Designing a nanobody against a YubB ferredoxin-like domain

The target is a YubB ferredoxin-like domain-containing protein from Sulfobacillus: MPNWCTNTLTITGPSSLVSQWAQTMQGSSVSWPDAGDADVVPAVLPLCFHRGVPIPADIVRQGFSPAGYDWCRRHWGTKWEPREFAENVPEVSVQPDGSATAFYRFDTAWSPPLAWLHTVAAHWPALTFALEYEEPDNAVSGDALWRDGQCVRRMAF

The starting nanobody (VHH) is: EVQLVESGGGLVQPGGSLRLSCAASGRIPNIYEIGWYRQAPGKGRELVAGIRVKGDRTGYADSVKGRFTISRDNAKNTLYLQMNSLRPEDTAVYYCAFRRRSSPYSFLEDFYYWGQGTLVTVSS

Backbone model:
Amino acid sequence: MPNWCTNTLTITGPSSLVSQWAQTMQGSSVSWPDAGDADVVPAVLPLCFHRGVPIPADIVRQGFSPAGYDWCRRHWGTKWEPREFAENVPEVSVQPDGSATAFYRFDTAWSPPLAWLHTVAAHWPALTFALEYEEPDNAVSGDALWRDGQCVRRMAF
Amino acid sequence: EVQLVESGGGLVQPGGSLRLSCAASGRIPNIYEIGWYRQAPGKGRELVAGIRVKGDRTGYADSVKGRFTISRDNAKNTLYLQMNSLRPEDTAVYYCAFRRRSSPYSFLEDFYYWGQGTLVTVSS
Repeated sequence: MPNWCTNTLTITGPSSLVSQWAQTMQGSSVSWPDAGDADVVPAVLPLCFHRGVPIPADIVRQGFSPAGYDWCRRHWGTKWEPREFAENVPEVSVQPDGSATAFYRFDTAWSPPLAWLHTVAAHWPALTFALEYEEPDNAVSGDALWRDGQCVRRMAF
Repeated sequence: EVQLVESGGGLVQPGGSLRLSCAASGRIPNIYEIGWYRQAPGKGRELVAGIRVKGDRTGYADSVKGRFTISRDNAKNTLYLQMNSLRPEDTAVYYCAFRRRSSPYSFLEDFYYWGQGTLVTVSS
């Protein structure tokens, strides 16, 4: 079992773009042909890494071990899709000025999805992305911020 | 209420060193992070070095890692920033800040207590 990294992700920007982003990132991940116990869980996730940074079909066909594992670690920064979502994610708050904030809380295996966010933020430059993360034993913690498609803060404690 | 007073700024040549101090008085419950920020002319305020209070873990911006060291003395209620190998781009007003959690989800909405700032000028 991995140590679970707890993540709080905040997306801020024009309300229509925040809504579009949230809808785009909702979806189902891949089914790995070499999965051990069958994955019978319907996998519509409120935040799906495959929707933001898709696993190439060739990698899916090769299976998770080792191709999928290596690919996800490199391109997402973590080996699995997010899990253990907080209730009612995303929680969305709309401001009078037409901006909105969407909140997600979820777990990732071992490490935060910094690589995934780096890629996603570059594709959505009008949105601000803020991530805070912590491993349960405090061996890893930190935060990162992307603004205008660029990483403007990355701190590991 | 909390008062934060920075000292130790000044003019220094490139390659030199300075040590900043931040004396804190008063109490704030639920302090999450203590840190040093800086603001260069025409730029936004950026975190330079921080301590996550729980676990006493330190962190640094990439631009200062290996050159700056943050520390604190809990008995004296004082935060320090040791700045070595200073460069002209380190020129800024340096602020100490205490950050209190005010949102369970976003660090961008946390409340900050700021000092008045101390000017550091690195020039030949």

The site is a face of the target's β-strands, where acidic Glu132 and Asp143 lie among the nonpolar Phe103, Ala130, Leu145 and Met155, with Phe157 at the chain's end. The nanobody approaches with all three CDR loops and framework Leu47. Numbering runs sequentially along each chain, without an antibody scheme.

None of these binders has been made or tested; all structures and binding effects are computed. Each variant is compared with the parent sequence, meaning the best design so far.

1. If S102L, Y105G and L108A were made in CDR3, would binding suffer? Result: Yes, it is predicted to suffer, and the parent stays. In the parent, binder Tyr105 rests on target Phe103 and binder Leu108 covers target Ala130 and Leu145, while binder Ser102 has no lasting partner. The variant finds no reliable pose. Shrinking two contacting side chains may remove too much nonpolar surface.

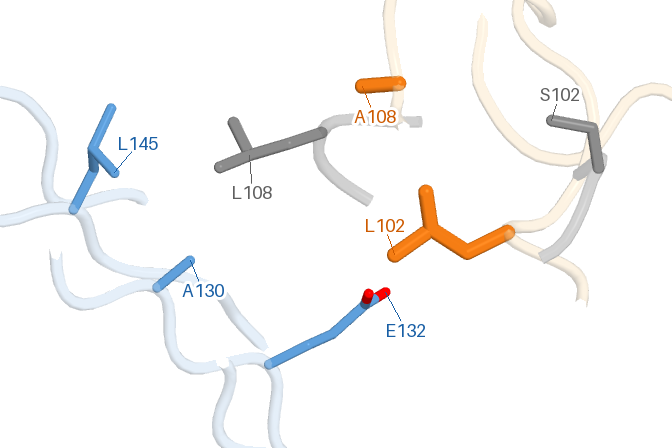
S102L and L108A on the parent's pose near target Ala130, Glu132 and Leu145, with old side chains gray, new ones orange and target residues blue. Only one of the repeated predictions is pictured each time, with dashes for its possible hydrogen bonds; the description keeps to bonds found in a majority of the models.

2. With S102L, F107P and E109D in CDR3, is binding tightened or loosened? Result: Tightened, by the look of the prediction, and all three swaps carry forward. Binder Phe107 lay against target Ala130, Glu132 and Asp143; proline meets target Thr10 and Glu132 instead. Binder positions 102 and 109 make no consistent contact before or after, and binder Leu47 leaves target Arg153. Proline may steady the loop and spare the acids a bulky ring, but no swap can be credited alone.

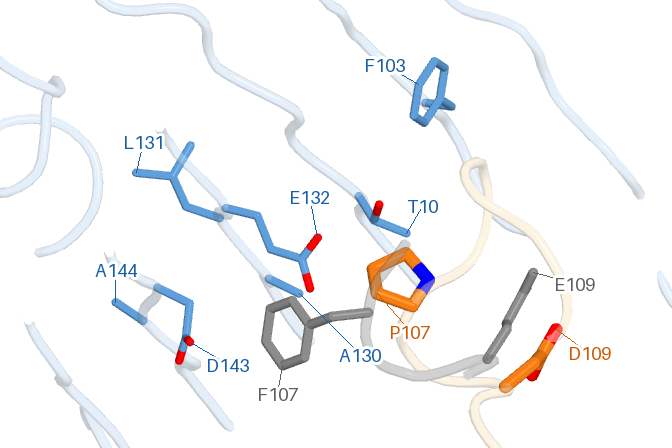
F107P and E109D, with target Thr10, Ala130, Glu132 and Asp143.

3. Would the variant with Y32D in CDR1 and R52Y in CDR2 bind less well than the parent sequence? Result: Yes, far less well by prediction. Binder Tyr32 only grazes target Glu132, while binder Arg52 pairs with target Asp143 and leans on Phe157, despite the like-charged Arg153 nearby. No dependable pose remains. Adding an acid while removing a base plausibly suits this acidic patch poorly.

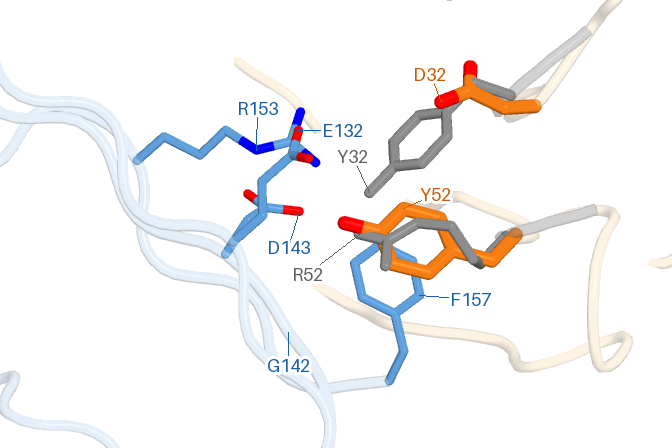
R52Y and Y32D on the parent's pose, near target Glu132, Asp143, Arg153 and Phe157.

4. Does binding get worse or better with D56G in CDR2 and S103T in CDR3? Result: Much worse, the prediction says. Neither binder residue holds a steady contact in the parent, yet the variant cannot be placed with confidence. The contacts do not explain this, though glycine's flexibility or threonine's branching could alter a loop.

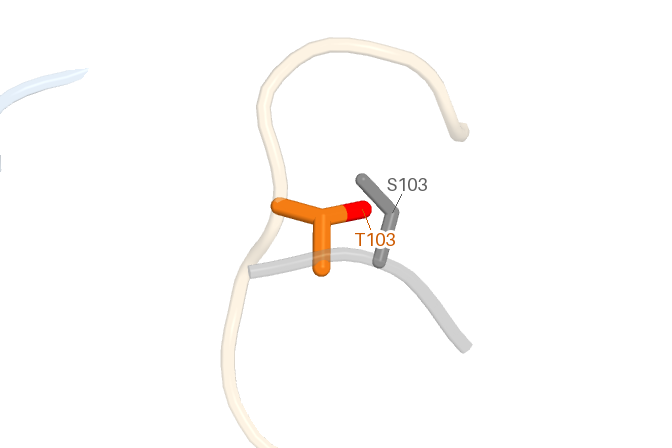
S103T, with no target residue close enough to be drawn.

5. If K54N in CDR2 and R101W in CDR3 were made, would binding suffer? Result: Yes, it is expected to suffer badly. Binder Lys54 brushes target Glu134, and binder Arg101 forms a salt bridge with target Glu132. The variant has no convincing pose. It loses two positive charges beside acids, and tryptophan may be hard to accommodate.

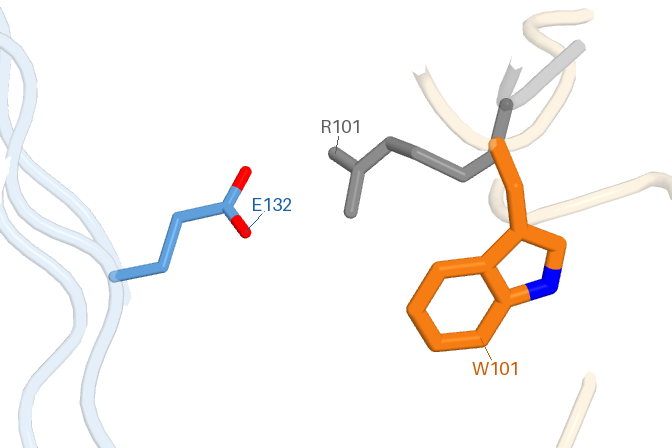
R101W on the parent's pose, beside target Glu132.

6. With I28F in CDR1 and S103T and L108A in CDR3, is binding tightened or loosened? Result: Greatly loosened, as modelled. Of the three binder residues, only Leu108 makes steady contact, against target Thr128 and Ala130. The variant's pose is uncertain. S103T recurs from variant 4, which makes it a suspect without proving the case.

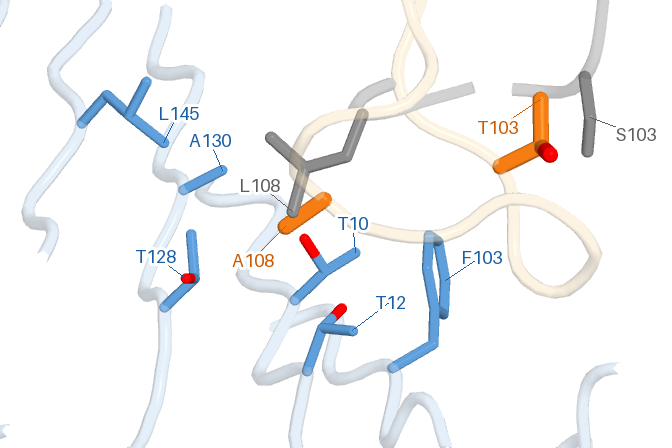
L108A and S103T, with target Thr10, Phe103, Thr128, Ala130 and Leu145.

7. Would the variant with E33S in CDR1 and K54E in CDR2 bind less well than the parent sequence? Result: No, it is predicted to bind better, and it becomes the parent. Binder Glu33 paired with target Arg153 but sat near the like-charged Asp143; serine merely skims target Phe157. The pose shifts. Binder Tyr32 now lies against target Glu132 and hydrogen-bonds to Asp143 and the Gly142 backbone. Binder Arg52 gives up its bridge to target Asp143, and both it and binder Arg99 escape target Arg153.

Removing the acid at binder position 33 may let Tyr32 settle in. The new binder Glu54 sits near target Glu134, an apparent repulsion, so that swap may simply be tolerated.

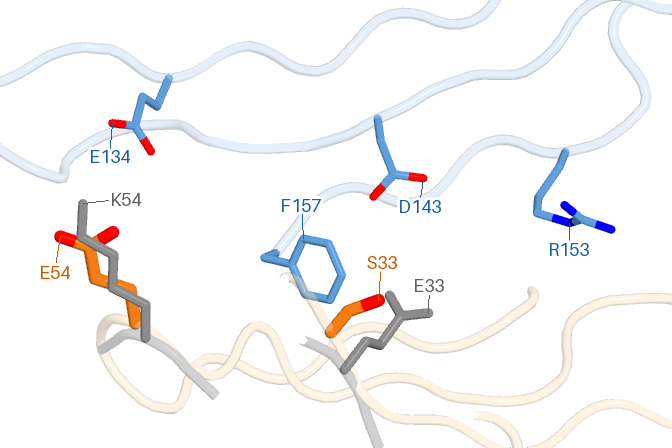
E33S and K54E, with target Glu134, Asp143, Arg153 and Phe157.

8. Does binding get worse or better with R52V in CDR2 and L102F and S103H in CDR3? Result: Far worse, according to the prediction. In the current parent, binder Leu102 nestles among target Thr8, Thr10, Ala130, Leu131 and Glu132, with a backbone hydrogen bond to Glu132. Phenylalanine keeps that bond but touches only Ala130 and Glu132, suggesting that a flat ring fits less well.

Binder Val52 still meets target Phe157 but lacks the arginine's salt bridge, by now to target Glu134. Binder His103, like the serine, makes only glancing contact. Binder Tyr32 loses both hydrogen bonds, and new contacts from binder Arg99 to target Asp143 and binder Tyr105 to target Ser93 evidently do not compensate.

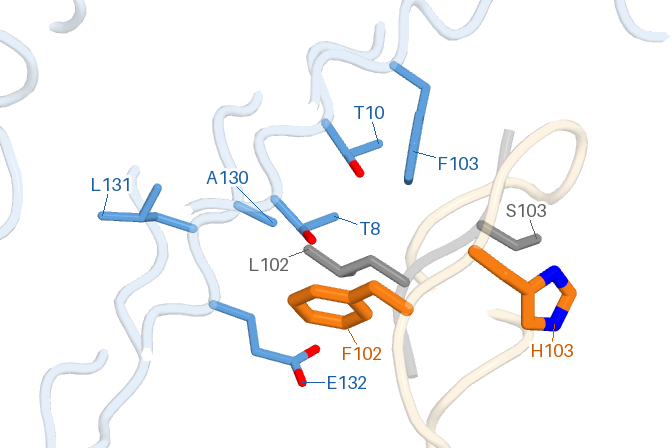
L102F and S103H, with target Thr8, Thr10, Phe103, Ala130 and Glu132.

9. If R57I in CDR2 and L102H in CDR3 were made, would binding suffer? Result: Yes, severely, by prediction. Binder Arg57 lies along target Phe157, and binder Leu102 fills its niche on the strands. No trustworthy pose emerges. Isoleucine may lack arginine's reach, and polar histidine may be a poor substitute for leucine.

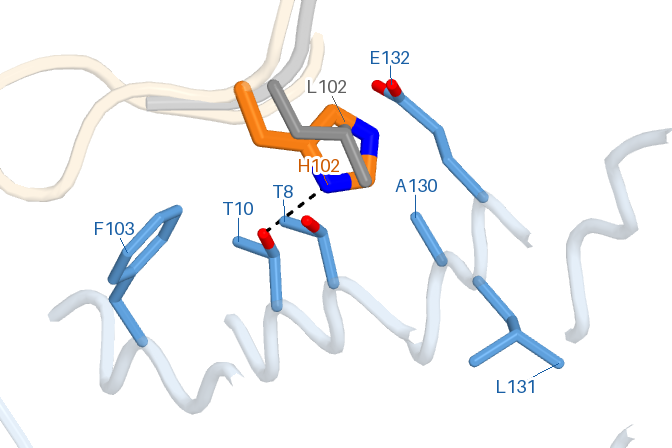
L102H, with target Thr8, Thr10, Ala130, Leu131 and Glu132.

10. With Y32A in CDR1 and L102F in CDR3, is binding tightened or loosened? Result: Sharply loosened, as computed. In the parent, binder Tyr32 touches target Glu132, Asp143 and Phe157 and hydrogen-bonds to Gly142 and Asp143. Alanine has neither its ring nor its hydroxyl. With binder Leu102 also replaced, two likely anchors change together, and no reliable pose is found.

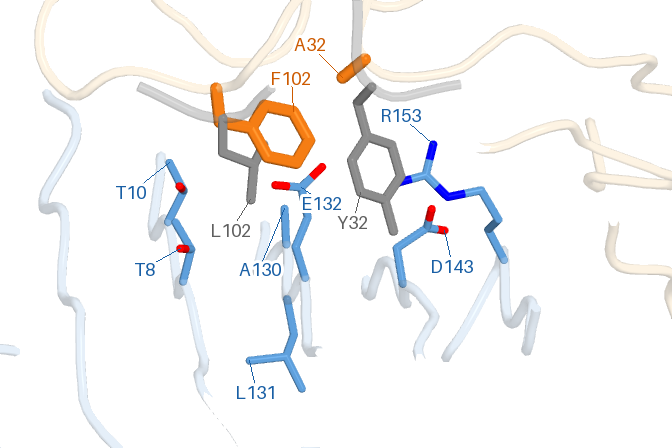
L102F and Y32A, with target Thr8, Thr10, Ala130, Glu132 and Asp143.

11. Would the variant with R57N in CDR2 and L102R and P107E in CDR3 bind less well than the parent sequence? Result: Yes, much less well is the prediction. The swaps disturb binder Arg57 on target Phe157, binder Leu102 in its niche, and binder Pro107, now against target Gln95. The variant has no settled pose. Burying charge in leucine's place could be costly, as could losing proline's rigidity.

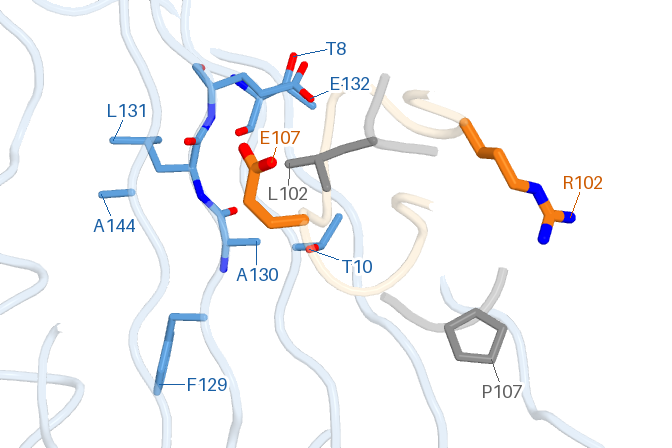
L102R and P107E on the parent's pose, near target Thr8, Thr10, Ala130 and Glu132.

12. Does binding get worse or better with R101P and L108A in CDR3? Result: Better, the prediction says, and both swaps join the parent. Binder Pro101 only brushes target Glu132, giving up arginine's salt bridge, while binder Ala108 keeps leucine's contact with target Leu145. Binder Arg99 gains a bridge to target Asp143, binder Asp109 gains one to target Arg153, and binder Tyr105 reaches target Ser93. Binder Tyr37, Arg99 and Pro107 lose packing against target Arg153, Glu132 and Gln95, respectively.

A stiffer, slimmer loop may seat better overall. L108A also appears in variants 1 and 6, so a swap in a losing combination need not be harmful everywhere.

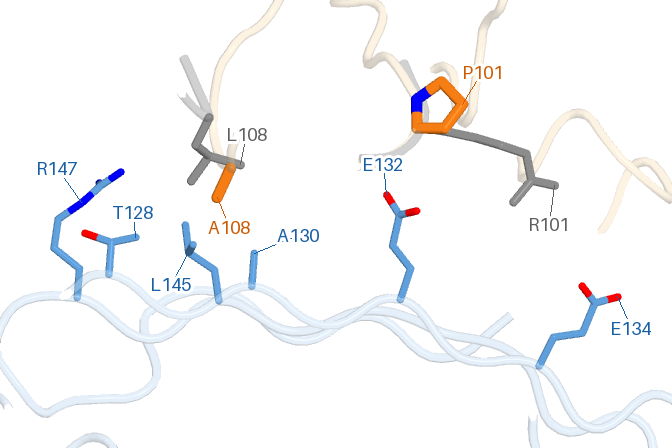
L108A and R101P, with target Ala130, Glu132 and Leu145.

13. If R52V in CDR2 and L102F and F111W in CDR3 were made, would binding suffer? Result: Yes, a steep decline is predicted. In the parent, binder Arg52 rests on target Phe157, binder Leu102 holds its niche, and binder Phe111 grazes target Arg153. The variant cannot be positioned reliably. Every variant with L102F so far fares badly, consistent with a poor fit, though it never comes alone.

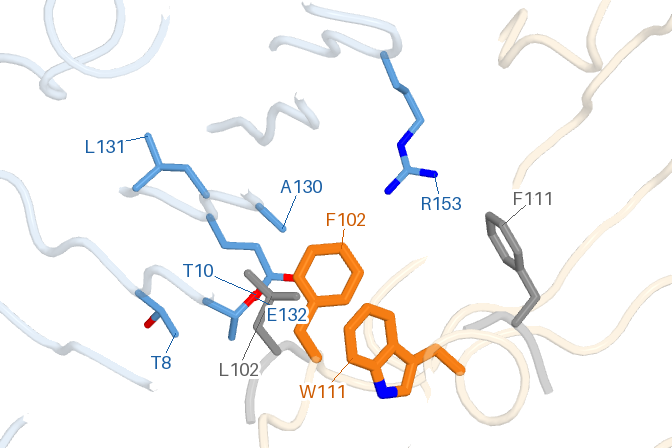
L102F and F111W on the parent's pose, near target Thr10, Ala130, Glu132 and Arg153.

14. With P101I, L102I and A108L in CDR3, is binding tightened or loosened? Result: Loosened a great deal, as modelled. The parent's Pro101 skims target Glu132, its Leu102 sits in the niche, and its Ala108 meets target Leu145. All three stay nonpolar, yet no dependable pose survives. Shape therefore seems to matter: isoleucine branches closer to the backbone than leucine and lacks proline's constraint.

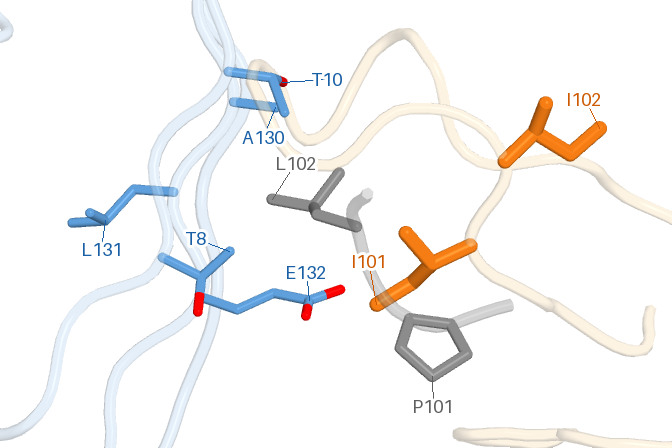
L102I and P101I on the parent's pose, near target Thr8, Thr10, Ala130 and Glu132.

15. Would the variant with L102R and Y105G in CDR3 bind less well than the parent sequence? Result: Yes, it is expected to bind far less well. Binder Leu102 gives way to a long, charged side chain, and binder Tyr105 loses the ring that meets target Ser93. The pose becomes uncertain. The nearby target Glu132 apparently does not make arginine welcome, although glycine may also unsettle the loop.

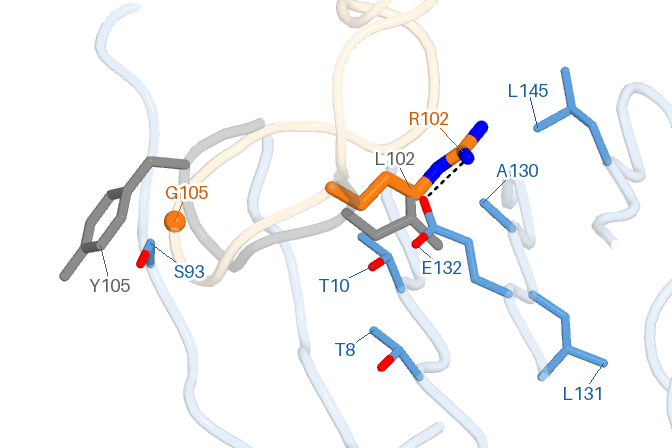
L102R and Y105G, with target Thr8, Thr10, Ser93, Ala130 and Glu132.

16. Does binding get worse or better with E54R and G59H in CDR2? Result: Much worse, by prediction. Binder Arg54 removes the like-charge pairing with target Glu134 but finds no steady partner. Binder Gly59 skimmed target Met155, Ala156 and Phe157, whereas histidine holds no lasting contact. The pose shifts: binder Tyr32 loses its hydrogen bond to target Asp143 and its contact with Phe157, and binder Leu47 leaves target Arg153. Perhaps histidine needs room that glycine left free.

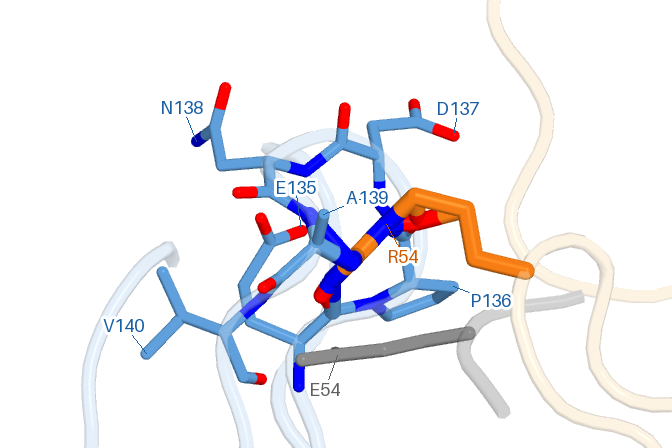
E54R, with the parent laid onto the new pose, near target Glu135 through Val140.

17. If Y32Q in CDR1 and P101R in CDR3 were made, would binding suffer? Result: Yes, heavily, the prediction says. Binder Gln32 only grazes target Glu132, losing tyrosine's broad packing and its hydrogen bond to target Asp143. The restored binder Arg101 also just brushes target Glu132, without its former bridge. Binder Leu47 and Asp109 lose target Arg153, and binder Tyr105 loses target Ser93. New contacts from binder Arg99, Ala108 and Tyr112 seem insufficient to make up the difference.

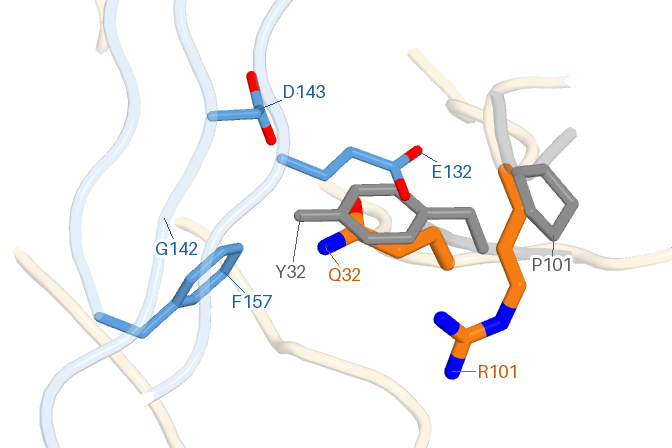
Y32Q and P101R, with target Glu132, Gly142, Asp143 and Phe157.

18. With A108P and F111Y in CDR3, is binding tightened or loosened? Result: Loosened, by the look of the prediction. Binder Pro108 adds target Thr12 and Ala130 to alanine's contact with Leu145, and binder position 111 trades a light touch on target Arg153 for one on Thr10. Binder Arg99 gains packing against target Glu132, but binder Leu47 leaves target Arg153 and binder Tyr105 leaves target Ser93. Local gains may come at the expense of the wider fit.

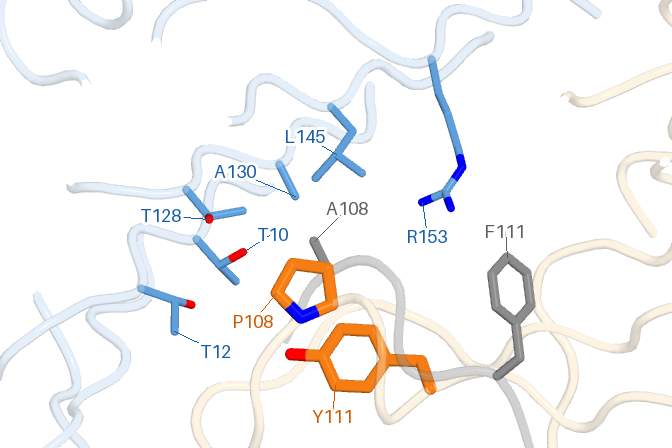
A108P and F111Y, with target Thr10, Thr12, Ala130, Leu145 and Arg153.

The best design is variant 12, carrying E33S, K54E, R101P, S102L, F107P, L108A and E109D. It is predicted to bind far better than the start, with a confidently modelled interface: EVQLVESGGGLVQPGGSLRLSCAASGRIPNIYSIGWYRQAPGKGRELVAGIRVEGDRTGYADSVKGRFTISRDNAKNTLYLQMNSLRPEDTAVYYCAFRRPLSPYSPADDFYYWGQGTLVTVSS

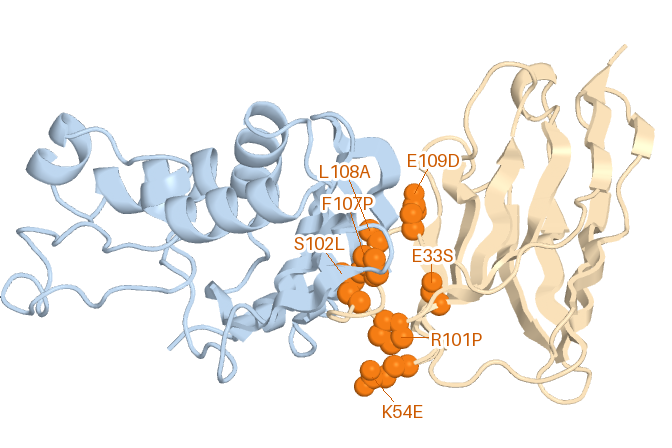
The final complex, with the target pale blue, the binder pale orange and side chains that differ from the start as orange spheres.

What does this target want from a binder? The predictions favor leucine at binder position 102, fitted among target Thr8, Thr10, Ala130, Leu131 and Glu132, and tyrosine at 32, offering a ring and a hydrogen bond to target Asp143. Around these, they favor a compact, proline-rich CDR3, with binder Pro104 on target Glu91 and Phe103, Tyr105 on target Ser93, Pro107 on target Thr12 and Ala108 on target Leu145.

The favored charges are binder Arg99 facing target Glu132 and Asp143, and binder Asp109 facing target Arg147 and Arg153. Binder Arg52 and Arg57 supply long side chains against target Phe157, and binder Leu47 covers target Arg153 and Met155.

The predictions disfavor aromatic, charged or β-branched replacements for binder Leu102, loss of the Tyr32 ring, and possibly an acid at 33 or bulk at 59. Since every variant combines swaps, these preferences remain inferences.